The surface covered here is the exposed edge of a β-sheet, along with the loops beside it, on a PepSY domain-containing protein from Aliiroseovarius. An 82-residue minibinder lays one of its own strands along that edge.

Target sequence: MQLTPQLGGALLAVRRANVYIAEEVTSCGFETQGVVRNADLPRSIAVAPGKIYNLRTVFETVGRQIDGTVVVDHLFEPKPGARYELRMTSNRDGHIVHLLENGRVLPLRRPCLTNTTSAYGREQSAK

Starting binder: EEERYDLNGYTLVFRDDIWYIIQDSTGEEIISIDSKTGKIYGPGNIYAPVESVEISEDRNTITFYFENGIELILTLKPPPLQ

Structure prediction before any mutation:
Amino acid sequence: MQLTPQLGGALLAVRRANVYIAEEVTSCGFETQGVVRNADLPRSIAVAPGKIYNLRTVFETVGRQIDGTVVVDHLFEPKPGARYELRMTSNRDGHIVHLLENGRVLPLRRPCLTNTTSAYGREQSAK
Amino acid sequence: EEERYDLNGYTLVFRDDIWYIIQDSTGEEIISIDSKTGKIYGPGNIYAPVESVEISEDRNTITFYFENGIELILTLKPPPLQ
Repeated sequence: MQLTPQLGGALLAVRRANVYIAEEVTSCGFETQGVVRNADLPRSIAVAPGKIYNLRTVFETVGRQIDGTVVVDHLFEPKPGARYELRMTSNRDGHIVHLLENGRVLPLRRPCLTNTTSAYGREQSAK
Repeated sequence: EEERYDLNGYTLVFRDDIWYIIQDSTGEEIISIDSKTGKIYGPGNIYAPVESVEISEDRNTITFYFENGIELILTLKPPPLQ
């Protein structure tokens, strides 16, 4: 699948997008498979049909008084032969993350929130 | 019908369906978030209504949970010494 950044910046703000890939291994349980950092975007990654993934997009801005973090999760199960794109837009107009299947935007599916203290919680507090 | 929360040199204000963060020393509005639309004057728009707001125990972090499942986490930096 393709990971496509569309990042624009204000003059005094830094915008970064990182993509965390996790596989559902138990009910509401995820294991991190990899991280694609902003410097490595755009990038193509492999996803396996029959597995359930969460794609966590994290937008980060650094301000003089406030740092801002926007987190968007997409739960999906890839279909055989389908083409996927995660289109990550962050600029002064807004933050939009679309998961496309064969060029069509899929509805947002959220992961089970009861497992937020595993991989996702550690990532937010890792500074 | 205004709500105010003290945040270590900043004040979080809710008025007329808009969340504001004000720097206490200057009176400067740092960011505002329209709770009905998710329009943000600052780090960019979410385009969904605010579902809930959480202030951390140390009052240095504010998390906005939006109805579309997006989270906005704001980390306040210490203001300049006076």

Every structure and ranking below is computed, so "higher" and "lower" describe a predicted interface and not a measured affinity.

At the start, binder residues Glu71, Ile73 and Thr75 in strand 8, followed by Lys77, pair backbone to backbone with target Val71, Thr69, Asp67 and Gln65, respectively. Several binder side chains gather around target Gln65 and Ile66, while the binder loop spanning positions 43 to 47 lies against target Val70 and the stretch from Asp93 to Ile96. Substitutions are always in the binder, and each mutant is compared with its parent, the best design up to that point.

Glu67Lys ranks about level with the parent. The glutamate, in a loop ahead of strand 8, only grazes target Arg110, and the lysine finds no lasting partner. Reversing a charge near an arginine might look costly, but there is no salt bridge here to break.

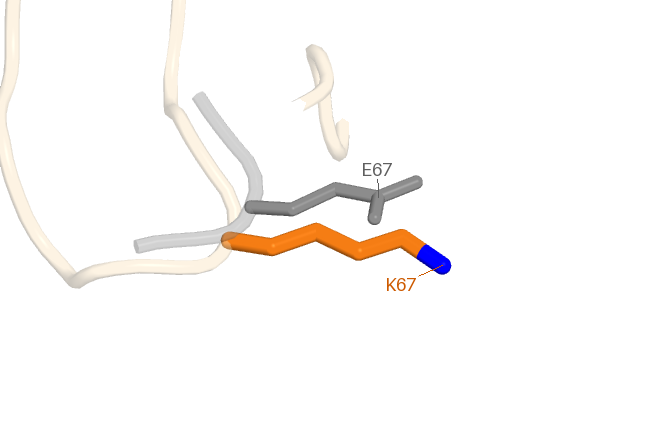
Glu67Lys, with the old side chain in gray and the new in orange; target residues are blue in close-ups, but none is near enough to appear here. Each close-up shows one of several predicted models, with close polar atoms joined by dashes; the discussion ignores those that don't recur across predictions.

Asn45Val/Tyr47Asp leaves the ranking essentially unchanged. Both original side chains hydrogen bond to the backbone of target Asp93, and the tyrosine also rests on target Ile96. Valine keeps the main-chain bond to target His95 and leans on Gly94 beside it, while aspartate makes no stable contact. Binder Pro43 also loses its bond to target His95, so these loop contacts seem to be expendable in this parent.

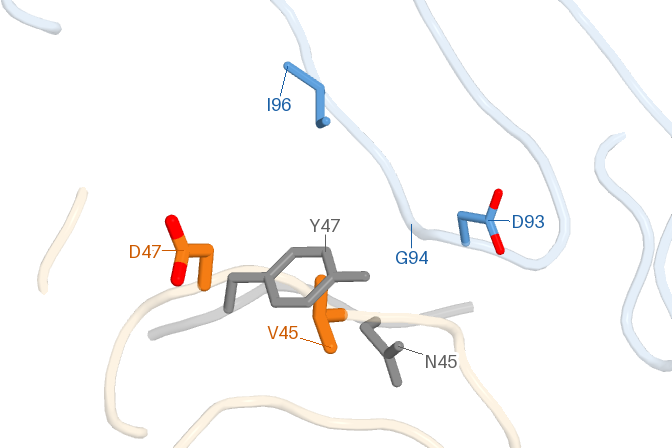
Asn45Val/Tyr47Asp beside target Asp93, Gly94 and Ile96.

With Gly44His/Lys77Arg, the ranking again holds steady. Arginine reproduces everything the lysine does: a hydrogen bond to the backbone of target Gly63, main-chain pairing and packing with target Gln65, and a salt bridge to target Asp67. That makes sense for another long, positive side chain. The histidine adds contacts with target Thr61 and His95, but binder Pro43 and Tyr47 lose some of theirs, which may offset the gain.

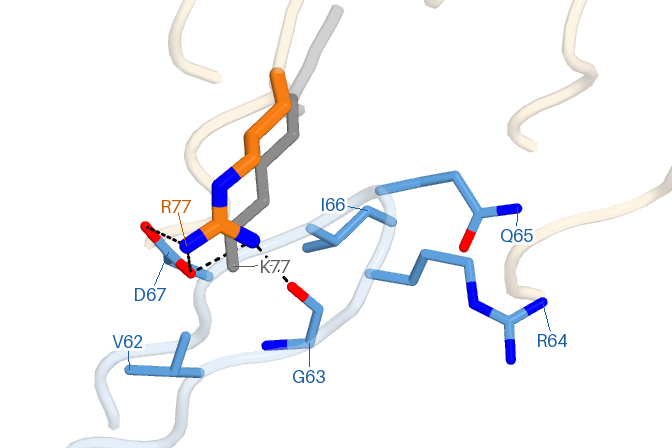
Lys77Arg with the target segment from Val62 to Asp67.

Asn45Met/Ile73Arg comes out about even with the parent. Methionine trades the asparagine's hydrogen bonds for packing against target Asp93. Arginine gives up the isoleucine's packing on target Thr69 but keeps the backbone bond to it. The binder shifts on the target, yet the pairing at this position survives, as it can when only main-chain atoms are involved.

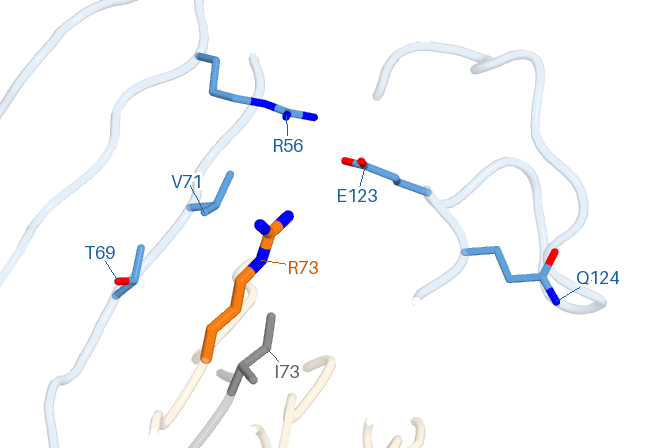
Ile73Arg among target Arg56, Thr69, Val71, Glu123 and Gln124.

Gly44Glu/Lys77Thr ranks lower. The mutant cannot be placed reliably on the target, so there are no new contacts to read. Threonine is short and uncharged and could not replace the lysine's salt bridge to target Asp67. Glutamate, meanwhile, adds bulk and charge where glycine just skims target Asn91, Arg92, Gly94 and His95. Either could be responsible.

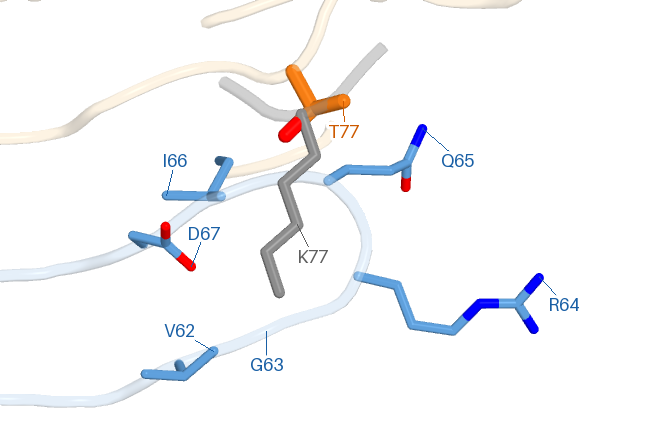
Lys77Thr near target Gly63, Gln65, Asp67 and their neighbours.

Glu67Trp makes no real difference to the ranking. Like the glutamate, the tryptophan only brushes target Arg110. A large ring generally needs a surface to bury itself against, and this one apparently finds little.

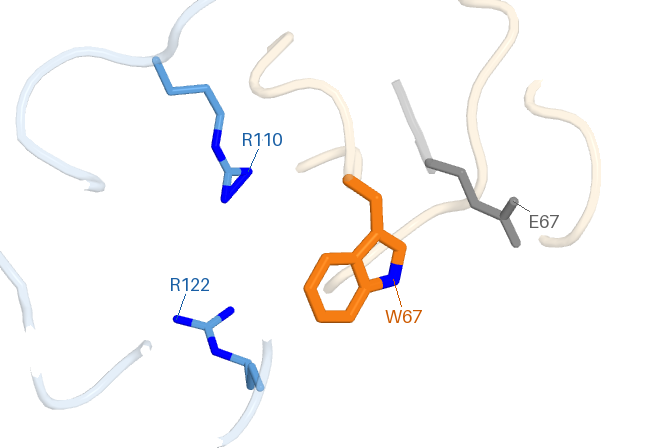
Glu67Trp with target Arg110 and Arg122.

Tyr10Thr/Lys77Glu ranks far lower than the parent. No dependable arrangement of the complex emerges. In the parent, both Tyr10, on binder strand 2, and Lys77 press against target Gln65. The mutant removes the aromatic ring and puts a negative charge where a positive one faced target Asp67. Repulsion and lost packing are both plausible, though their shares cannot be separated.

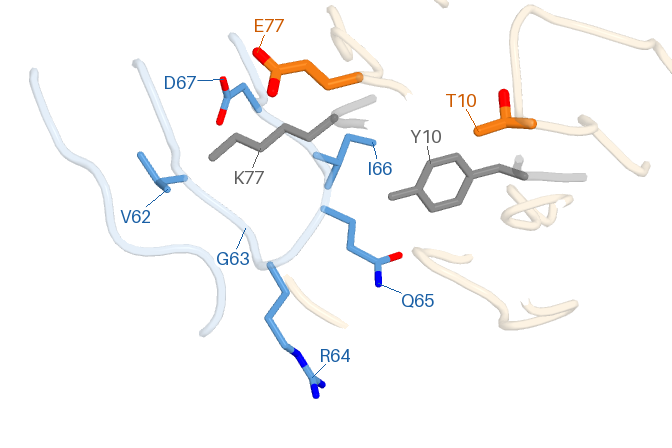
Tyr10Thr/Lys77Glu alongside target residues Val62 through Asp67.

Gly44Gln/Gly69Glu also ranks lower. Its position on the target is too uncertain for contacts to explain the result. The parent's Gly44 lightly meets the target around Asn91 to His95, and its Gly69, in strand 8, lies close to target Val71 and Arg110. Glycine permits tight approaches and unusual backbone angles, and one of these sites may depend on that.

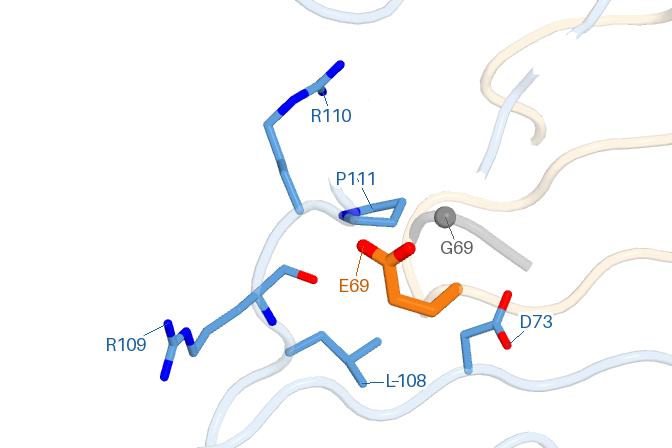
Gly69Glu with target Asp73 and Leu108 through Pro111.

Leu74Ile roughly ties with the parent. Either isomer packs against target Ile66 from strand 8, as expected for a conservative hydrophobic swap. Elsewhere, binder Leu76 slips off target Ile66 and binder Pro43 gains a backbone hydrogen bond to target Arg15. The starting design remains the parent.

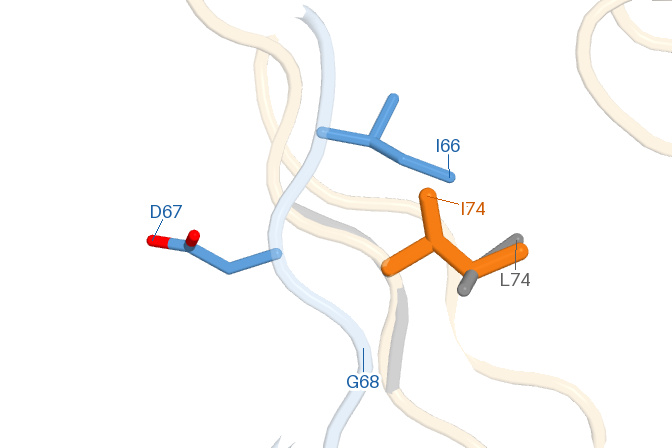
Leu74Ile next to target Ile66, Asp67 and Gly68.

Ile46Tyr/Glu71Ile ranks higher and becomes the new parent. Tyrosine keeps the isoleucine's contact with target Val70 and extends to target His95. At position 71, isoleucine preserves the backbone pairing with target Val71 and adds packing against target Tyr120; its β-branched shape also suits a strand. The added packing may outweigh the contacts lost by binder Glu28, Asn45 and Tyr47, but neither substitution can be credited alone.

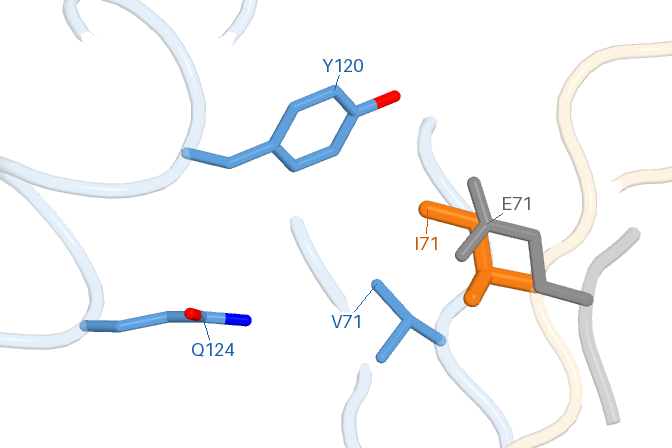
Glu71Ile with target Val71, Tyr120 and Gln124.

Against this new parent, Glu28Leu/Ile73Ser ranks lower. Binder Glu28 is by now only marginally in touch with target Gln65, and leucine makes no consistent contact. Serine keeps the backbone bond to target Thr69, and binder Ile31 even gains packing on target Ile66. The contacts do not explain the drop, although serine's weaker preference for strands may contribute.

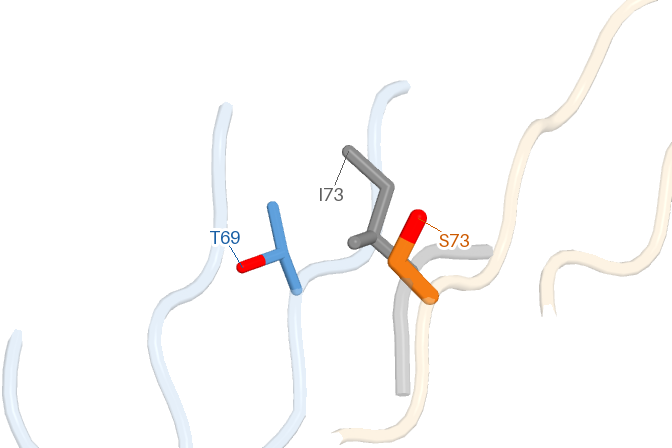
Ile73Ser opposite target Thr69.

Pro43Phe ranks higher and is carried forward. In the parent, this loop proline has no persistent contact with the target, whereas phenylalanine settles against target Thr61 and Gly68. A glycine in a strand leaves an open spot on the face of the sheet, and a flat aromatic ring is well shaped to cover it. As the only substitution, this one earns the credit.

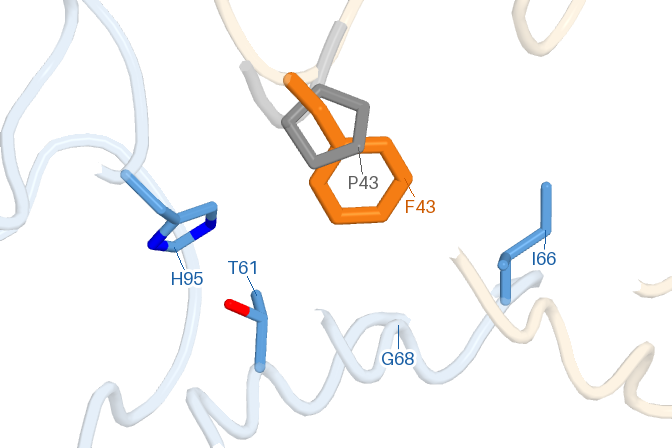
Pro43Phe with target Thr61, Ile66, Gly68 and His95.

Ile71Gln/Lys77Val lands far lower in the ranking. Both positions keep their backbone pairing, and valine still touches target Gln65. What disappears is the lysine's hydrogen bond to target Gly63 and its salt bridge to target Asp67. That points toward the charged tip of the lysine, though replacing the binder's Ile71 may add to the damage.

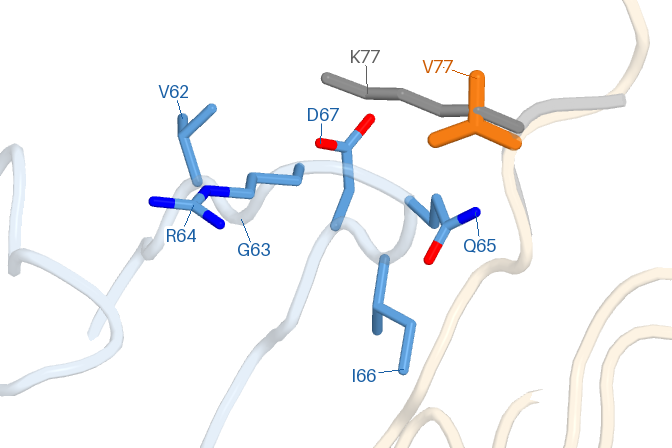
Lys77Val beside the target stretch that includes Gly63, Gln65 and Asp67.

Ile73Leu/Lys77Ser ranks lower as well. Leucine holds the backbone bond to target Thr69 and picks up target Tyr120. Serine, like valine, stays with target Gln65 but loses the links to target Gly63 and Asp67. Binder Asn68 and Ile70 also come away from target Leu108. Intact strand pairing is apparently not enough to maintain the ranking.

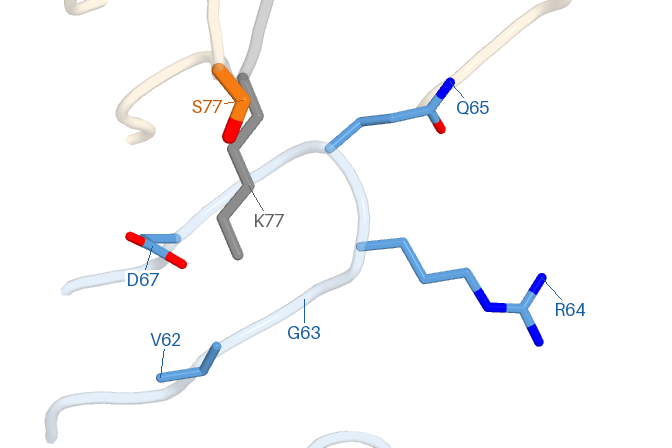
Lys77Ser with target Val62, Gly63, Arg64, Gln65 and Asp67.

For Ser56Thr/Leu74Lys, the ranking is lower. Neither residue at loop position 56 engages the target steadily. In this parent, binder Leu74 only skirts target Ile66, Asp67 and Gly68, while lysine packs against that isoleucine, so lost contact is not the explanation. One possibility is the cost of bringing a charge into hydrophobic surroundings that accept leucine or isoleucine.

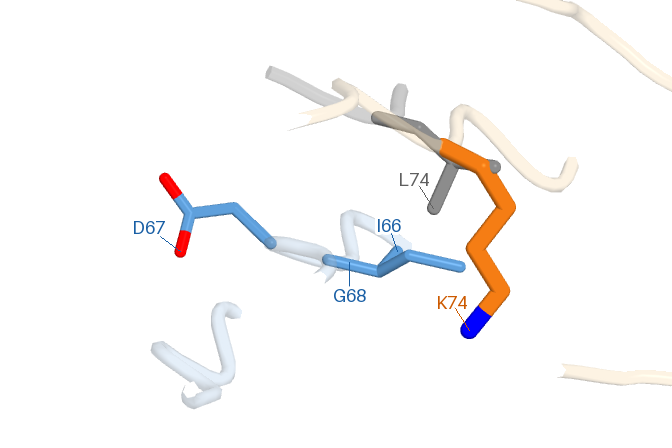
Leu74Lys near target Ile66, Asp67 and Gly68.

Gln23Asp/Tyr46Ile ranks higher and takes over as parent. Aspartate, on binder strand 3, hydrogen bonds to target Gln65 just as glutamine does. Binder Tyr46 no longer has a stable contact in the parent carrying Phe43, and the restored isoleucine packs against target Val70 and His95. Binder Phe43 now reaches both of those residues too, and its backbone bonds to the histidine. The smaller neighbour may let the ring seat more fully, although a contribution from the aspartate cannot be excluded.

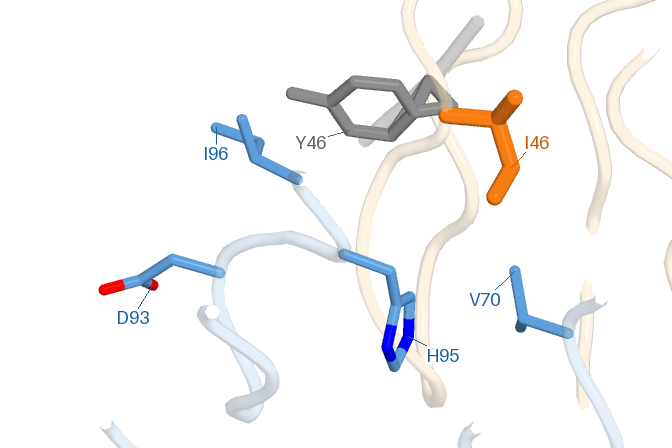
Tyr46Ile with target Val70, Asp93, His95 and Ile96.

Ile31Met/Ile46Tyr moves the design lower. Methionine, on binder strand 4, retains the packing on target Ile66, and tyrosine still meets target Val70 and His95. The losses appear at binder Phe43, which gives up its contacts with both Val70 and His95; a new backbone bond from binder Phe66 to target Arg110 evidently does not compensate. The two rings may compete for one patch, which would fit tyrosine being part of an improvement while position 43 is still proline.

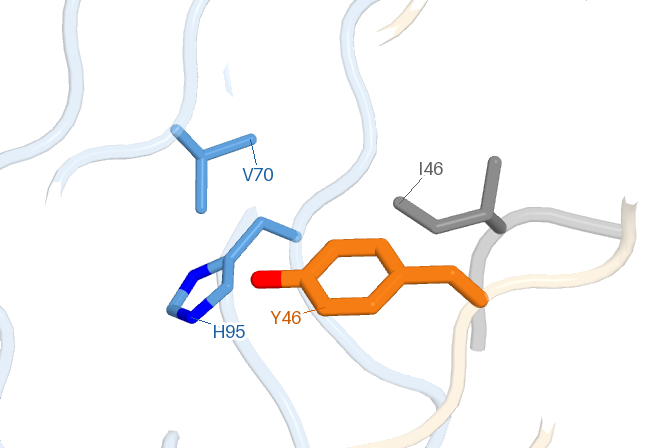
Ile46Tyr against target Val70 and His95.

Asn45His/Glu67Asn ranks on a par with the parent and is not kept. Histidine preserves the main-chain bonds to target Asp93 and His95. The side-chain bond to the target's Asp93 backbone goes, but binder Tyr47 supplies one instead. Position 67 bonds to target Arg110 through its backbone, which asparagine can do as well as glutamate.

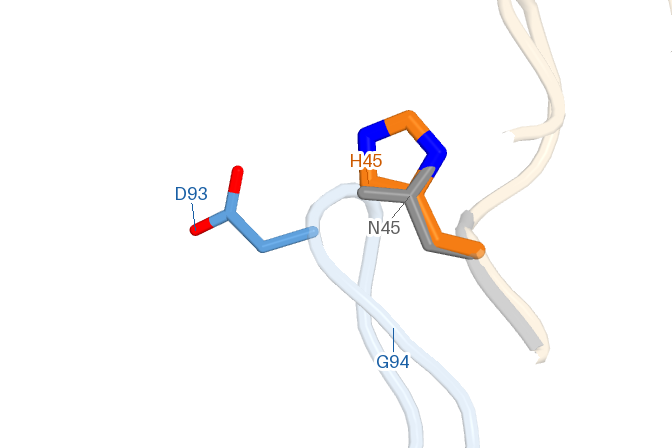
Asn45His beside target Asp93 and Gly94.

Phe43Ser ranks lower. The phenylalanine spans target Thr61, Gly68, Val70 and His95, while the small, polar serine makes only glancing contact with target Leu11, Arg92 and His95. Binder Ile46 also leaves target Val70, and binder Asn45 loses its side-chain bond to target Asp93. The ring therefore seems both to cover the patch and to steady the loop around it.

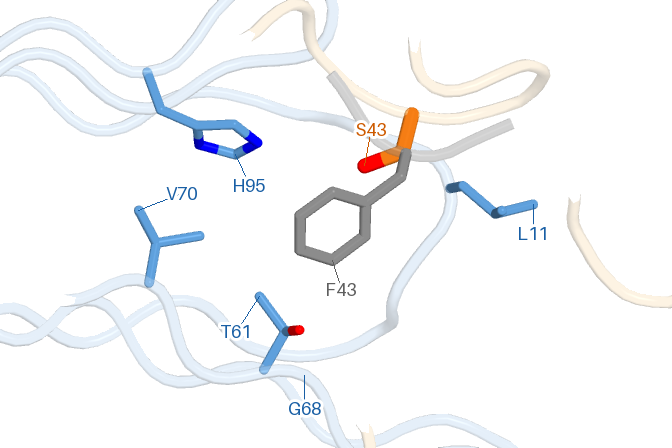
Phe43Ser with target Leu11, Thr61, Gly68, Val70 and His95.

The best design overall is the one produced by Gln23Asp/Tyr46Ile. Position 46 is back to its original isoleucine, so the net change is Gln23Asp/Pro43Phe/Glu71Ile. It ranks far higher than the start, and its interface is predicted with confidence.

Final binder: EEERYDLNGYTLVFRDDIWYIIDDSTGEEIISIDSKTGKIYGFGNIYAPVESVEISEDRNTITFYFENGIILILTLKPPPLQ

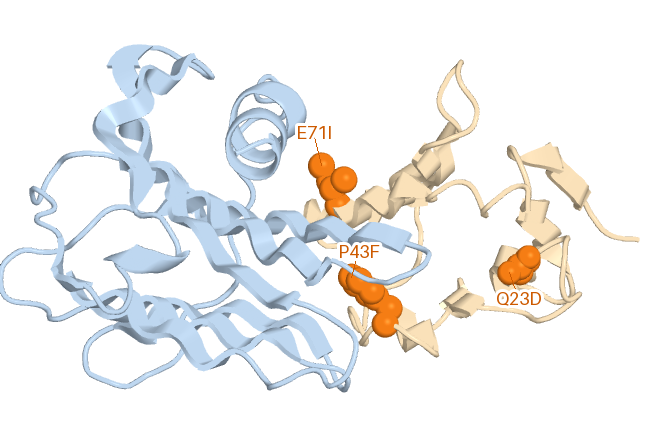
The whole final complex, with the target in pale blue, the binder in pale orange and the side chains that differ from the start as orange spheres.

For this target, the predictions favor a binder strand paired along the edge from Gln65 to Val71, using binder positions 71, 73, 75 and 77. The best design has β-branched residues at the first three. Position 77 appears to need a long, positive side chain that reaches target Gly63 and Asp67. Lysine and arginine both do, whereas every mutant with threonine, glutamate, valine or serine there ranks lower, although each carries a second substitution.

Beside that strand, the favored arrangement is phenylalanine at binder position 43, covering target Thr61, Gly68, Val70 and His95, with a compact isoleucine at 46. Binder Ile30, Ile31, Leu74 and Leu76 give target Ile66 hydrophobic surroundings, binder Ile70 meets target Val72, and binder Tyr10 and Asp23 offer target Gln65 packing and a hydrogen bond. Binder positions 45 and 67 accept varied side chains with little predicted effect.

The predictions argue against losing the positive charge at binder position 77, putting a small polar residue at 43, or crowding Phe43 with a second ring at 46. More tentatively, since each rests on a single double mutant, they also discourage lysine at 74, serine at 73 and replacing the glycines at 44 and 69 together.